Researcher: The target is a glycosyl transferase family 28 C-terminal domain-containing protein from unclassified Bacteroidota, possibly just one domain of it.

Target: MDIYRNVAVISGLEPHRTILQERLLKLFARKAEKSLIVEGKPADTVRHRQIYGVDVVSHLDDTDLAFVLQNADNIYCRSGYSTLMDLYALGINRATLIPTPGQTEQEYLAEYFANKGFEVMKQWEV

Starting binder, a 66-residue minibinder: MTQEEFERRVRRDLKAFLARHAPMAIRRAARVLRKTGSAERAGKILEFAGGLMRDYYEIVMEEARQ

Structure prediction before any mutation:
């Protein structure tokens, strides 16, 4: 796996998955350093493509996901319970959390972690 | 809202939160242990979940006192 300075790990249902991906693509396209978006679309085979100079993969296995997260400078993800558990288990204590609009648990968890080394952005601010 | 209605709502919300999150954390920790052999990573998942559930309980109980 390559090293990416900016990594987004997207999860959750449509349409918000696609909305967040499109916003993060535009954000990452302006960055000089190598960027990766993990779509959160598991399937039998991994799809990899490049859009606006940003690498986009359908999903990663646990080993590759851990590698890209542990080598990233900037991590963007949903504030889901499973995602936050995985970050903690990897020793990752900084990320930008983007709760799914209208998902009260994700909104609560983002607020809870906002003062614990995490940044929070509303999806519309991305 | 009456005090009884508020307390019933609080107990229901806490029960639902724990029922959702405790099994998820246990299953995730077990999966990590199986896949990596790392008791340290599995322990971190349980520590994270325990701390979060404790903090949520305290928030709910503080709101109930008001």
């Amino acid at each position: 796996m390559d090293i990416y300075r900016n990594v987004a790990v997207i999860s959750g249902l449509e349409p918000h998955r696609t909305i967040l991906q499109e916003r993060l693509l535009k954000l990452f396209a302006r960055k000089a350093e190598k960027s990766l978006i993990v779509e959160g679309k598991p399937a039998d085979t991994v799809r990899h493509r490049q859009i606006y100079g940003v690498d986009v993969v359908s999903h990663l296995d646990d080993t590759d996901l851990a590698f890209v997260l542990q080598n990233a400078d900037n991590i963007y993800c949903r504030s889901g319970y499973s995602t936050l558990m995985d970050l903690y288990a990897l020793g990752i204590n900084r990320a930008t959390l983007i709760p799914t609009p209208g998902q009260t648990e994700q909104e609560y968890l983002a607020e809870y972690f906002a003062n614990k080394g995490f940044e929070v952005m509303k999806q519309w601010e991305v | 809202m009456t005090q009884e209605e508020f307390e019933r709502r609080v107990r229901r919300d806490l029960k639902a939160f724990l029922a959702r999150h405790a099994p998820m954390a246990i299953r995730r920790a077990a999966r990590v242990l199986r896949k990596t052999g790392s008791a340290e990573r599995a322990g971190k998942i349980l520590e994270f979940a325990g701390g979060l559930m404790r903090d949520y309980y305290e928030i709910v109980m503080e709101e109930a006192r008001q």

What is the site like?

Modeller: It is mostly helical. The target offers aromatic and nonpolar side chains, including Y81, M85, Y88, Y108, L109 and Y112, alongside acidic D86 and E105. The binder meets it with R20, H21, M24 and R28 on helix 1, and a stretch of helix 2 from K44 to I59. All structures and outcomes here are computed, not measured, so real binding may differ.

Researcher: In the first round, do the binder substitutions D13Q and A19L tend to improve or spoil binding?

Modeller: They are predicted to improve it, and both carry forward into the running best. Neither helix 1 position touches the target steadily, before or after, so contacts don't explain the gain.

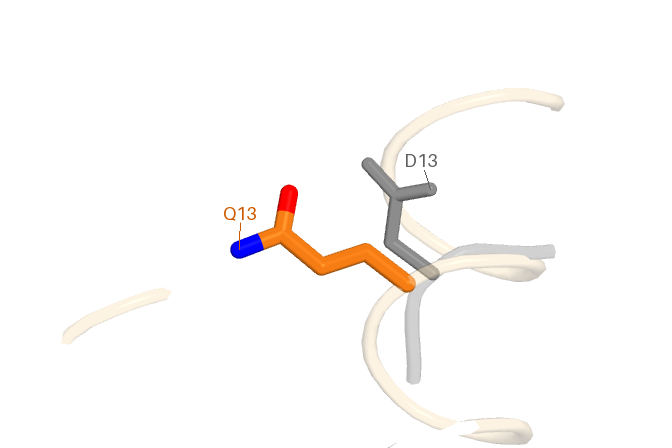
D13Q, with no target residue near enough to draw; close-ups show old side chains in gray, new ones in orange and target residues in blue. In every panel, a dashed line is a polar contact in that particular model; the text follows the consensus of the predictions, so the two can differ.

Researcher: I only have budget for variants that improve binding. Does F17Y with H21F qualify?

Modeller: It doesn't; predicted binding goes down. On helix 1, Y17 gains contact with the target's E105 and Y108. F21 still lies against the target's Y81 and reaches L109, but cannot make histidine's hydrogen bond to E105. The binder's E47 also loses the target's Y88. Those losses may outweigh the added packing.

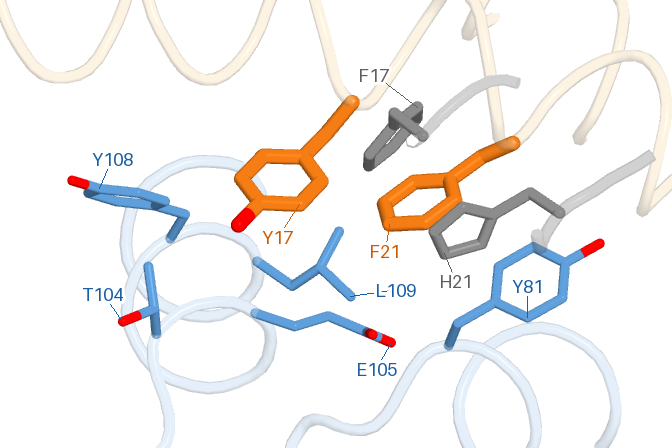
H21F and F17Y with target Y81, E105, Y108 and L109.

Researcher: Is binding diminished with A25Y and Y56D?

Modeller: Yes, greatly, in the prediction, which finds no reliable placement for the binder. A25 only grazes the target's Y81 and M85, so tyrosine may not fit there. On helix 2, aspartate removes the ring that rested on the target's Y108. Either could be responsible.

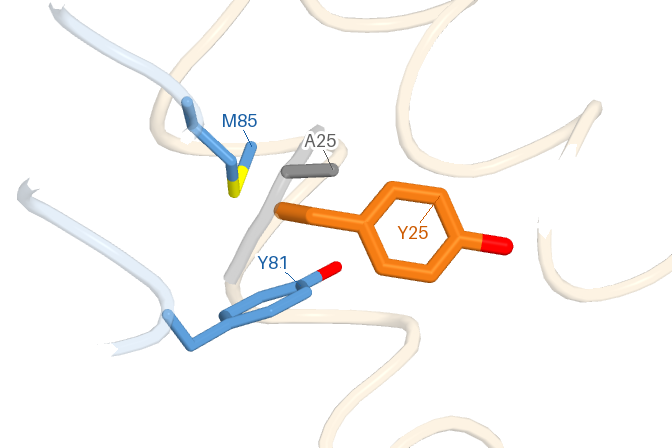
A25Y beside target Y81 and M85.

Researcher: What's the effect of E47I with F48L?

Modeller: Negative, strongly so, with no dependable complex predicted. On helix 2, E47 hydrogen-bonds to the target's Y88, which isoleucine's side chain cannot do. F48 nestles among the target's Y81, L84, M85, Y88 and F113, a space leucine probably underfills.

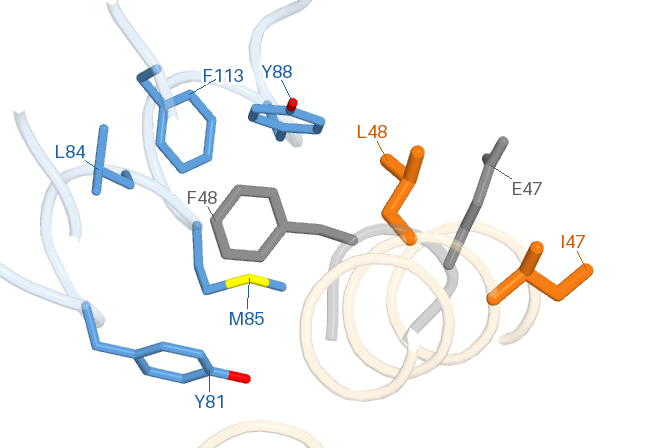
F48L and E47I with target Y81, L84, M85, Y88 and F113.

Researcher: Do F17Y and M24F make the association less stable?

Modeller: Yes, the modelled association becomes far less stable, and its geometry is uncertain. F17 has no steady partner, while M24 leans on the target's Y81. A rigid ring may fit there less easily than flexible methionine, though M24F isn't tested alone.

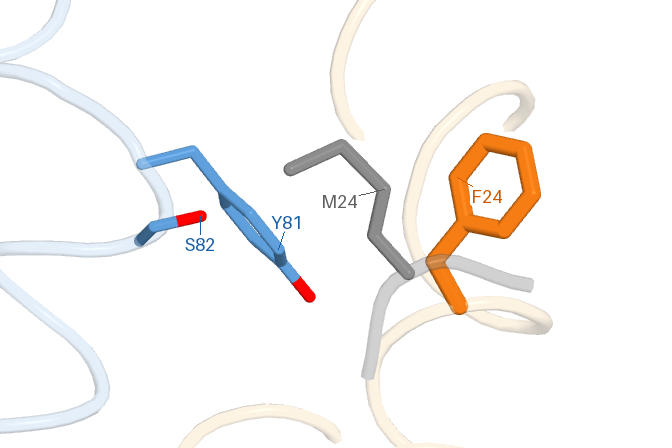
M24F near target Y81 and S82.

Researcher: Would one anticipate H21F with M24F to bind less well than the running best?

Modeller: Yes, much weaker binding is anticipated, with no clear docking position. Both original residues touch the target's Y81, and H21 also hydrogen-bonds to E105. H21F kept a defined complex when paired with F17Y, so suspicion again falls on M24F.

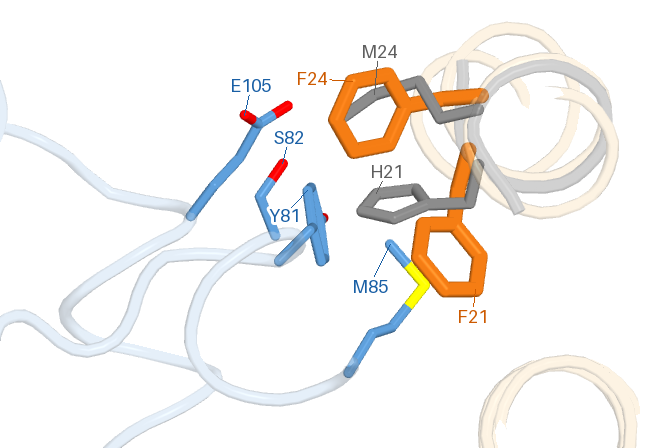
H21F and M24F with target Y81, S82, M85 and E105.

Researcher: Do A30R and F48W tend to improve or spoil binding?

Modeller: They are predicted to spoil it badly, leaving the binder's position unresolved. A30, on helix 1, has no steady target contact. F48 is surrounded by target side chains, so the larger tryptophan is the likelier culprit.

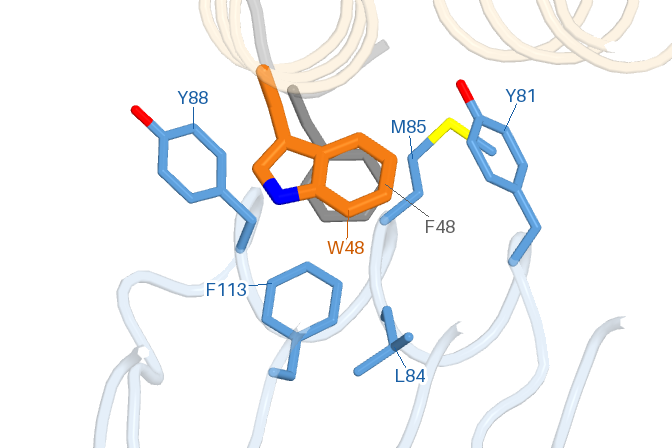
F48W among target Y81, L84, M85, Y88 and F113.

Researcher: Does A30R with I45M earn a place in my budget?

Modeller: It does; predicted binding goes up, and both join the running best. R30 makes no steady contact. On helix 2, I45 touched only the target's A89, whereas the longer, unbranched methionine also reaches M85 and D86. The binder's R28 gains the target's S82 too. That extra reach plausibly helps, though the two substitutions aren't separated.

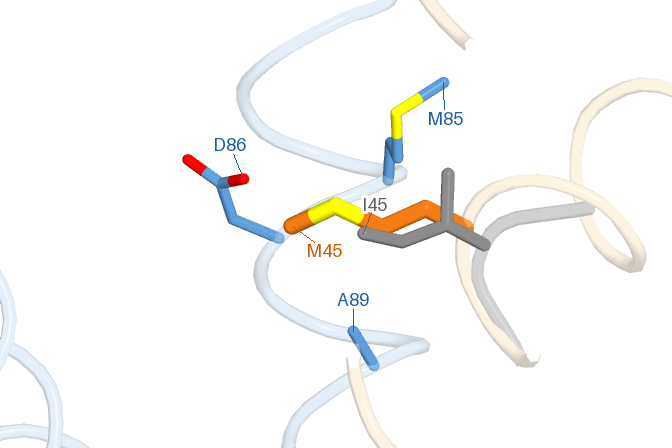
I45M with target M85, D86 and A89.

Researcher: Is binding diminished in the H21F, L52H variant?

Modeller: Yes, it is expected to fall sharply, and no convincing complex emerges. On helix 2, L52 sits against the target's Y81, L109 and Y112, a greasy patch that probably suits polar histidine poorly. H21F also removes the side chain that hydrogen-bonds to the target's E105.

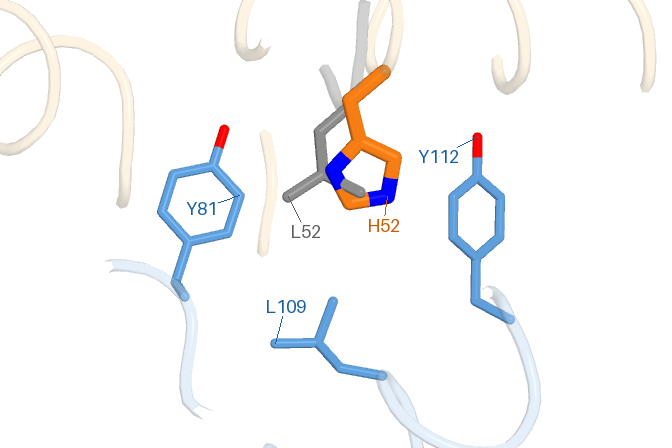
L52H with target Y81, L109 and Y112.

Researcher: What do M45V and D55T do to binding?

Modeller: Negative: a large predicted loss, without a trustworthy structure. Valine is probably too short to span the target's M85, D86 and A89 as M45 does. Further along helix 2, threonine may not reproduce D55's hydrogen bond to the target's Y112.

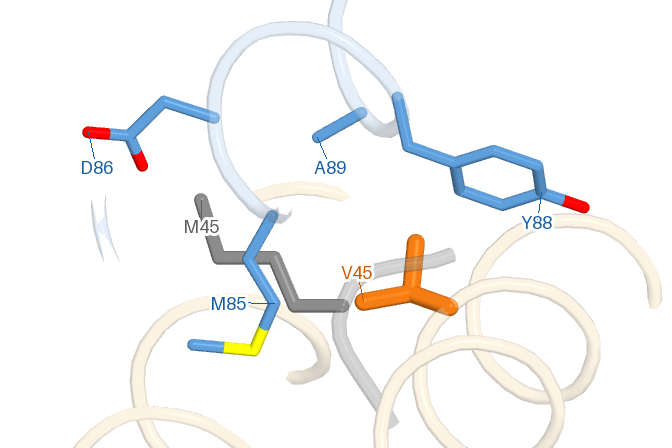
M45V with target M85, D86, Y88 and A89.

Researcher: Does F48W on its own make the association less stable?

Modeller: Yes, far less stable in the prediction, with the docking undetermined. This substitution alone is enough for the loss. The target's pocket between Y81, M85, Y88 and F113 apparently accommodates a single ring but not tryptophan's fused pair.

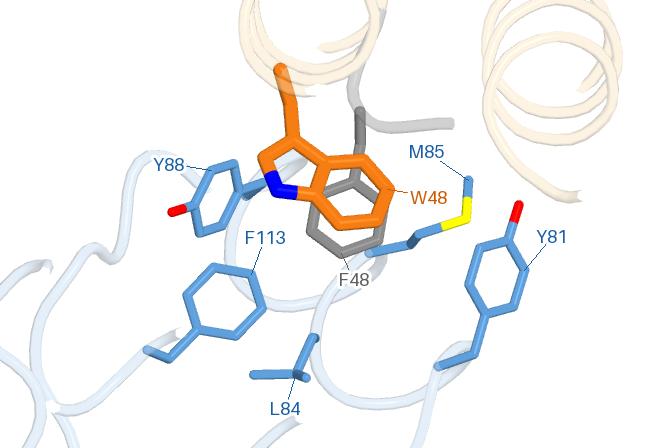
F48W with target Y81, L84, M85, Y88 and F113.

Researcher: Would one anticipate H21E to bind less well than the running best?

Modeller: Yes, far weaker binding is anticipated, and the binder can't be placed with confidence. H21 packs against the target's Y81 and hydrogen-bonds to E105. Glutamate removes the ring and brings a negative charge near that acid, which probably repels it.

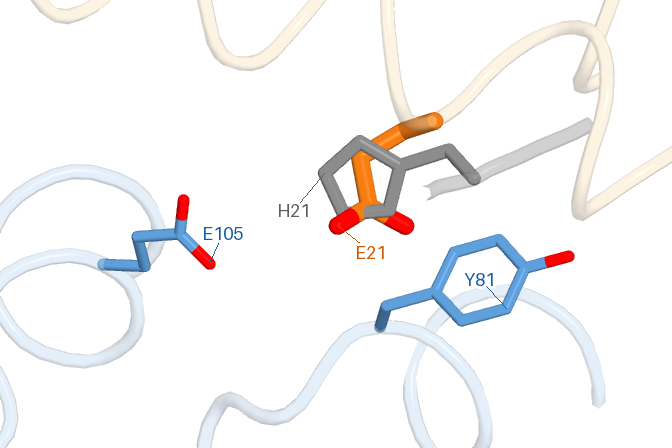
H21E beside target Y81 and E105.

Researcher: Do R28I and K35A tend to improve or spoil binding?

Modeller: They are expected to spoil it severely; no credible arrangement is found. R28 lies against the target's S82 and M85 and forms a salt bridge with D86, which isoleucine cannot do. K35, also on helix 1, merely brushes the target's D62, so the arginine seems the greater loss.

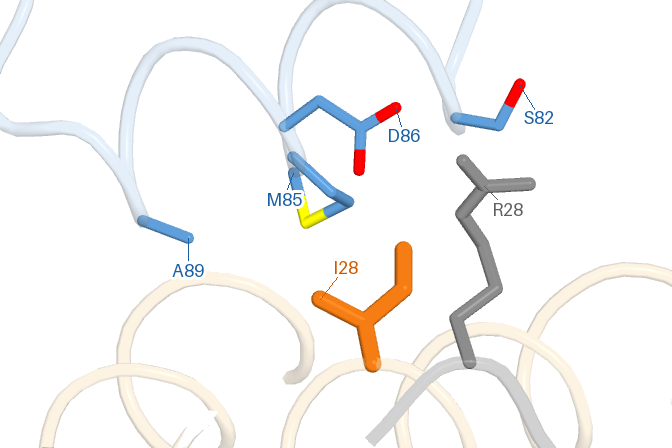
R28I with target S82, M85, D86 and A89.

Researcher: Does R28H with L52P qualify as an improvement worth paying for?

Modeller: It doesn't; computed binding drops steeply, and the complex is ill-defined. Histidine is shorter than arginine and mostly neutral, a poor partner for the target's D86. Proline replaces the leucine lying on the target's Y81, L109 and Y112, and may kink helix 2.

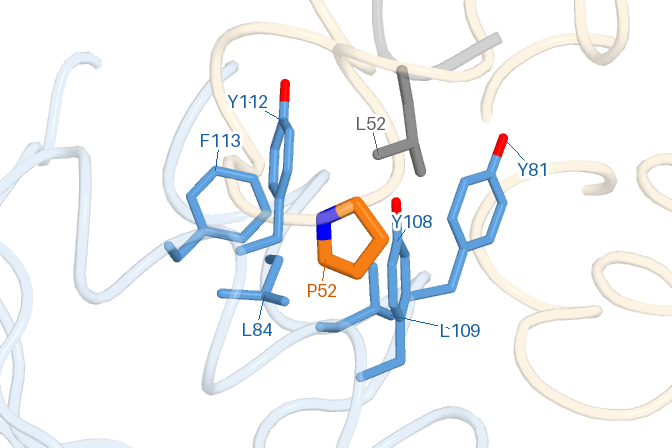
L52P laid onto the earlier design's pose, with target Y81, Y108, L109 and Y112.

Researcher: Is binding diminished by Q13D, which restores the starting residue?

Modeller: No; predicted binding is enhanced, and D13 enters the running best. Position 13 has no steady contact either way, so the cause is unclear. Elsewhere, the binder's L14 gains the target's Y108, and F17 gains Y81 and E105. H21 loses its hydrogen bonds to the target's Y81 and E105, so those appear dispensable.

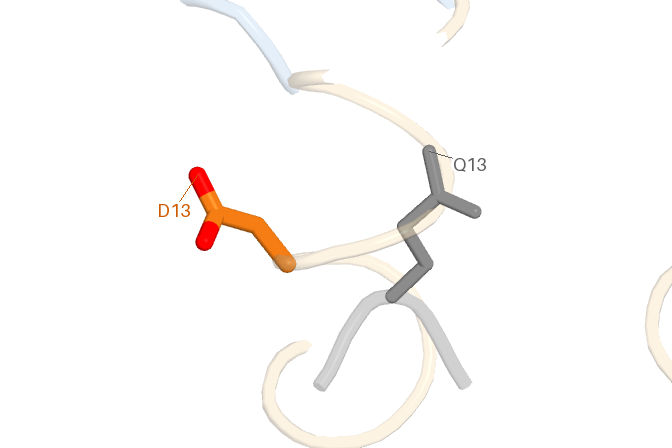
Q13D, with the old binder laid onto the new pose and no target residue near enough to draw.

Researcher: What's the effect of F48W on this running best?

Modeller: Negative, by a wide predicted margin, again without a reliable placement. F48 still contacts the same five target residues, and the change on helix 1 seemingly makes no room for tryptophan.

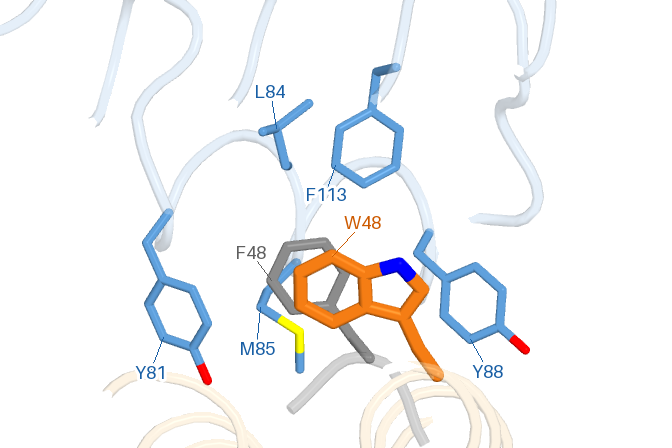
F48W within target Y81, L84, M85, Y88 and F113.

Researcher: Do F17Y and L18M make the association less stable?

Modeller: No, the modelled association becomes far more stable, and both are kept. Y17 retains phenylalanine's contacts with the target's E105 and L109 but leaves Y81. L18 had no steady partner, whereas M18 reaches the target's Y108, where methionine can lie along the ring. The binder shifts: its L14 meets the target's T104, V32 meets A89, and A25 forms a backbone hydrogen bond with Y81. It gives up the R20 salt bridge to the target's E105 and the E47 hydrogen bond to Y88. F17Y also appeared in two losing pairs, so the gain may depend on M18 or on the changed background.

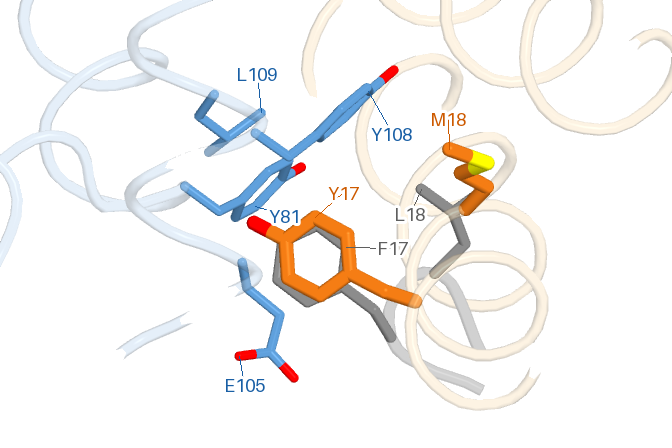
F17Y and L18M with target Y81, E105, Y108 and L109.

Researcher: Which design is best overall?

Modeller: That one, carrying F17Y, L18M, A19L, A30R and I45M. It is predicted to bind far better than the start, with a confidently modelled interface.

Final binder: MTQEEFERRVRRDLKAYMLRHAPMAIRRARRVLRKTGSAERAGKMLEFAGGLMRDYYEIVMEEARQ

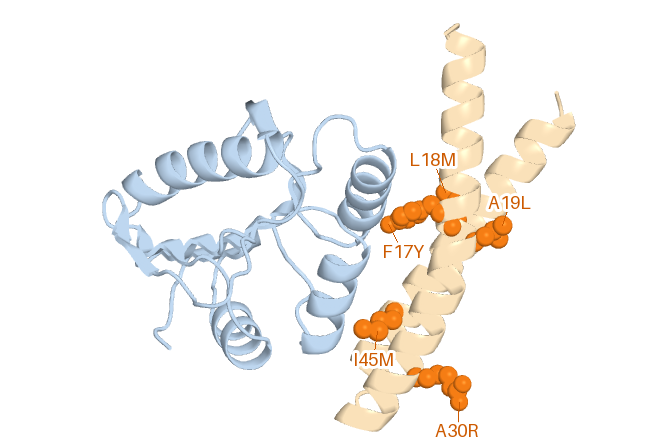
The whole final complex, target in pale blue and binder in pale orange, with side chains that differ from the start as orange spheres.

Researcher: So what does this target want from a binder?

Modeller: The predictions favor a nonpolar center with polar partners around it. Keep phenylalanine at binder position 48, finally against the target's Y81, M85, L109, Y112 and F113. Use methionine at 45 to cover the target's M85, Y88 and A89, and arginine at 28 to pair with D86. The binder's H21 and M24 flank the target's Y81, with small A25 alongside.

The target's Y108 gathers the binder's nonpolar L14, M18 and L52, plus a hydrogen bond from D55, while Y17 covers the target's E105 and L109. At the rim, the binder's E47 pairs with the target's K116, and R41 hydrogen-bonds to the backbone of A89.

The clearest things to avoid are tryptophan at binder position 48 and glutamate at 21, each predicted to weaken binding greatly on its own. On evidence from pairs only, the predictions also disfavor bulky rings at 24 and 25, phenylalanine at 21, smaller residues at 45 and 48, histidine or proline at 52, and losing the arginine at 28.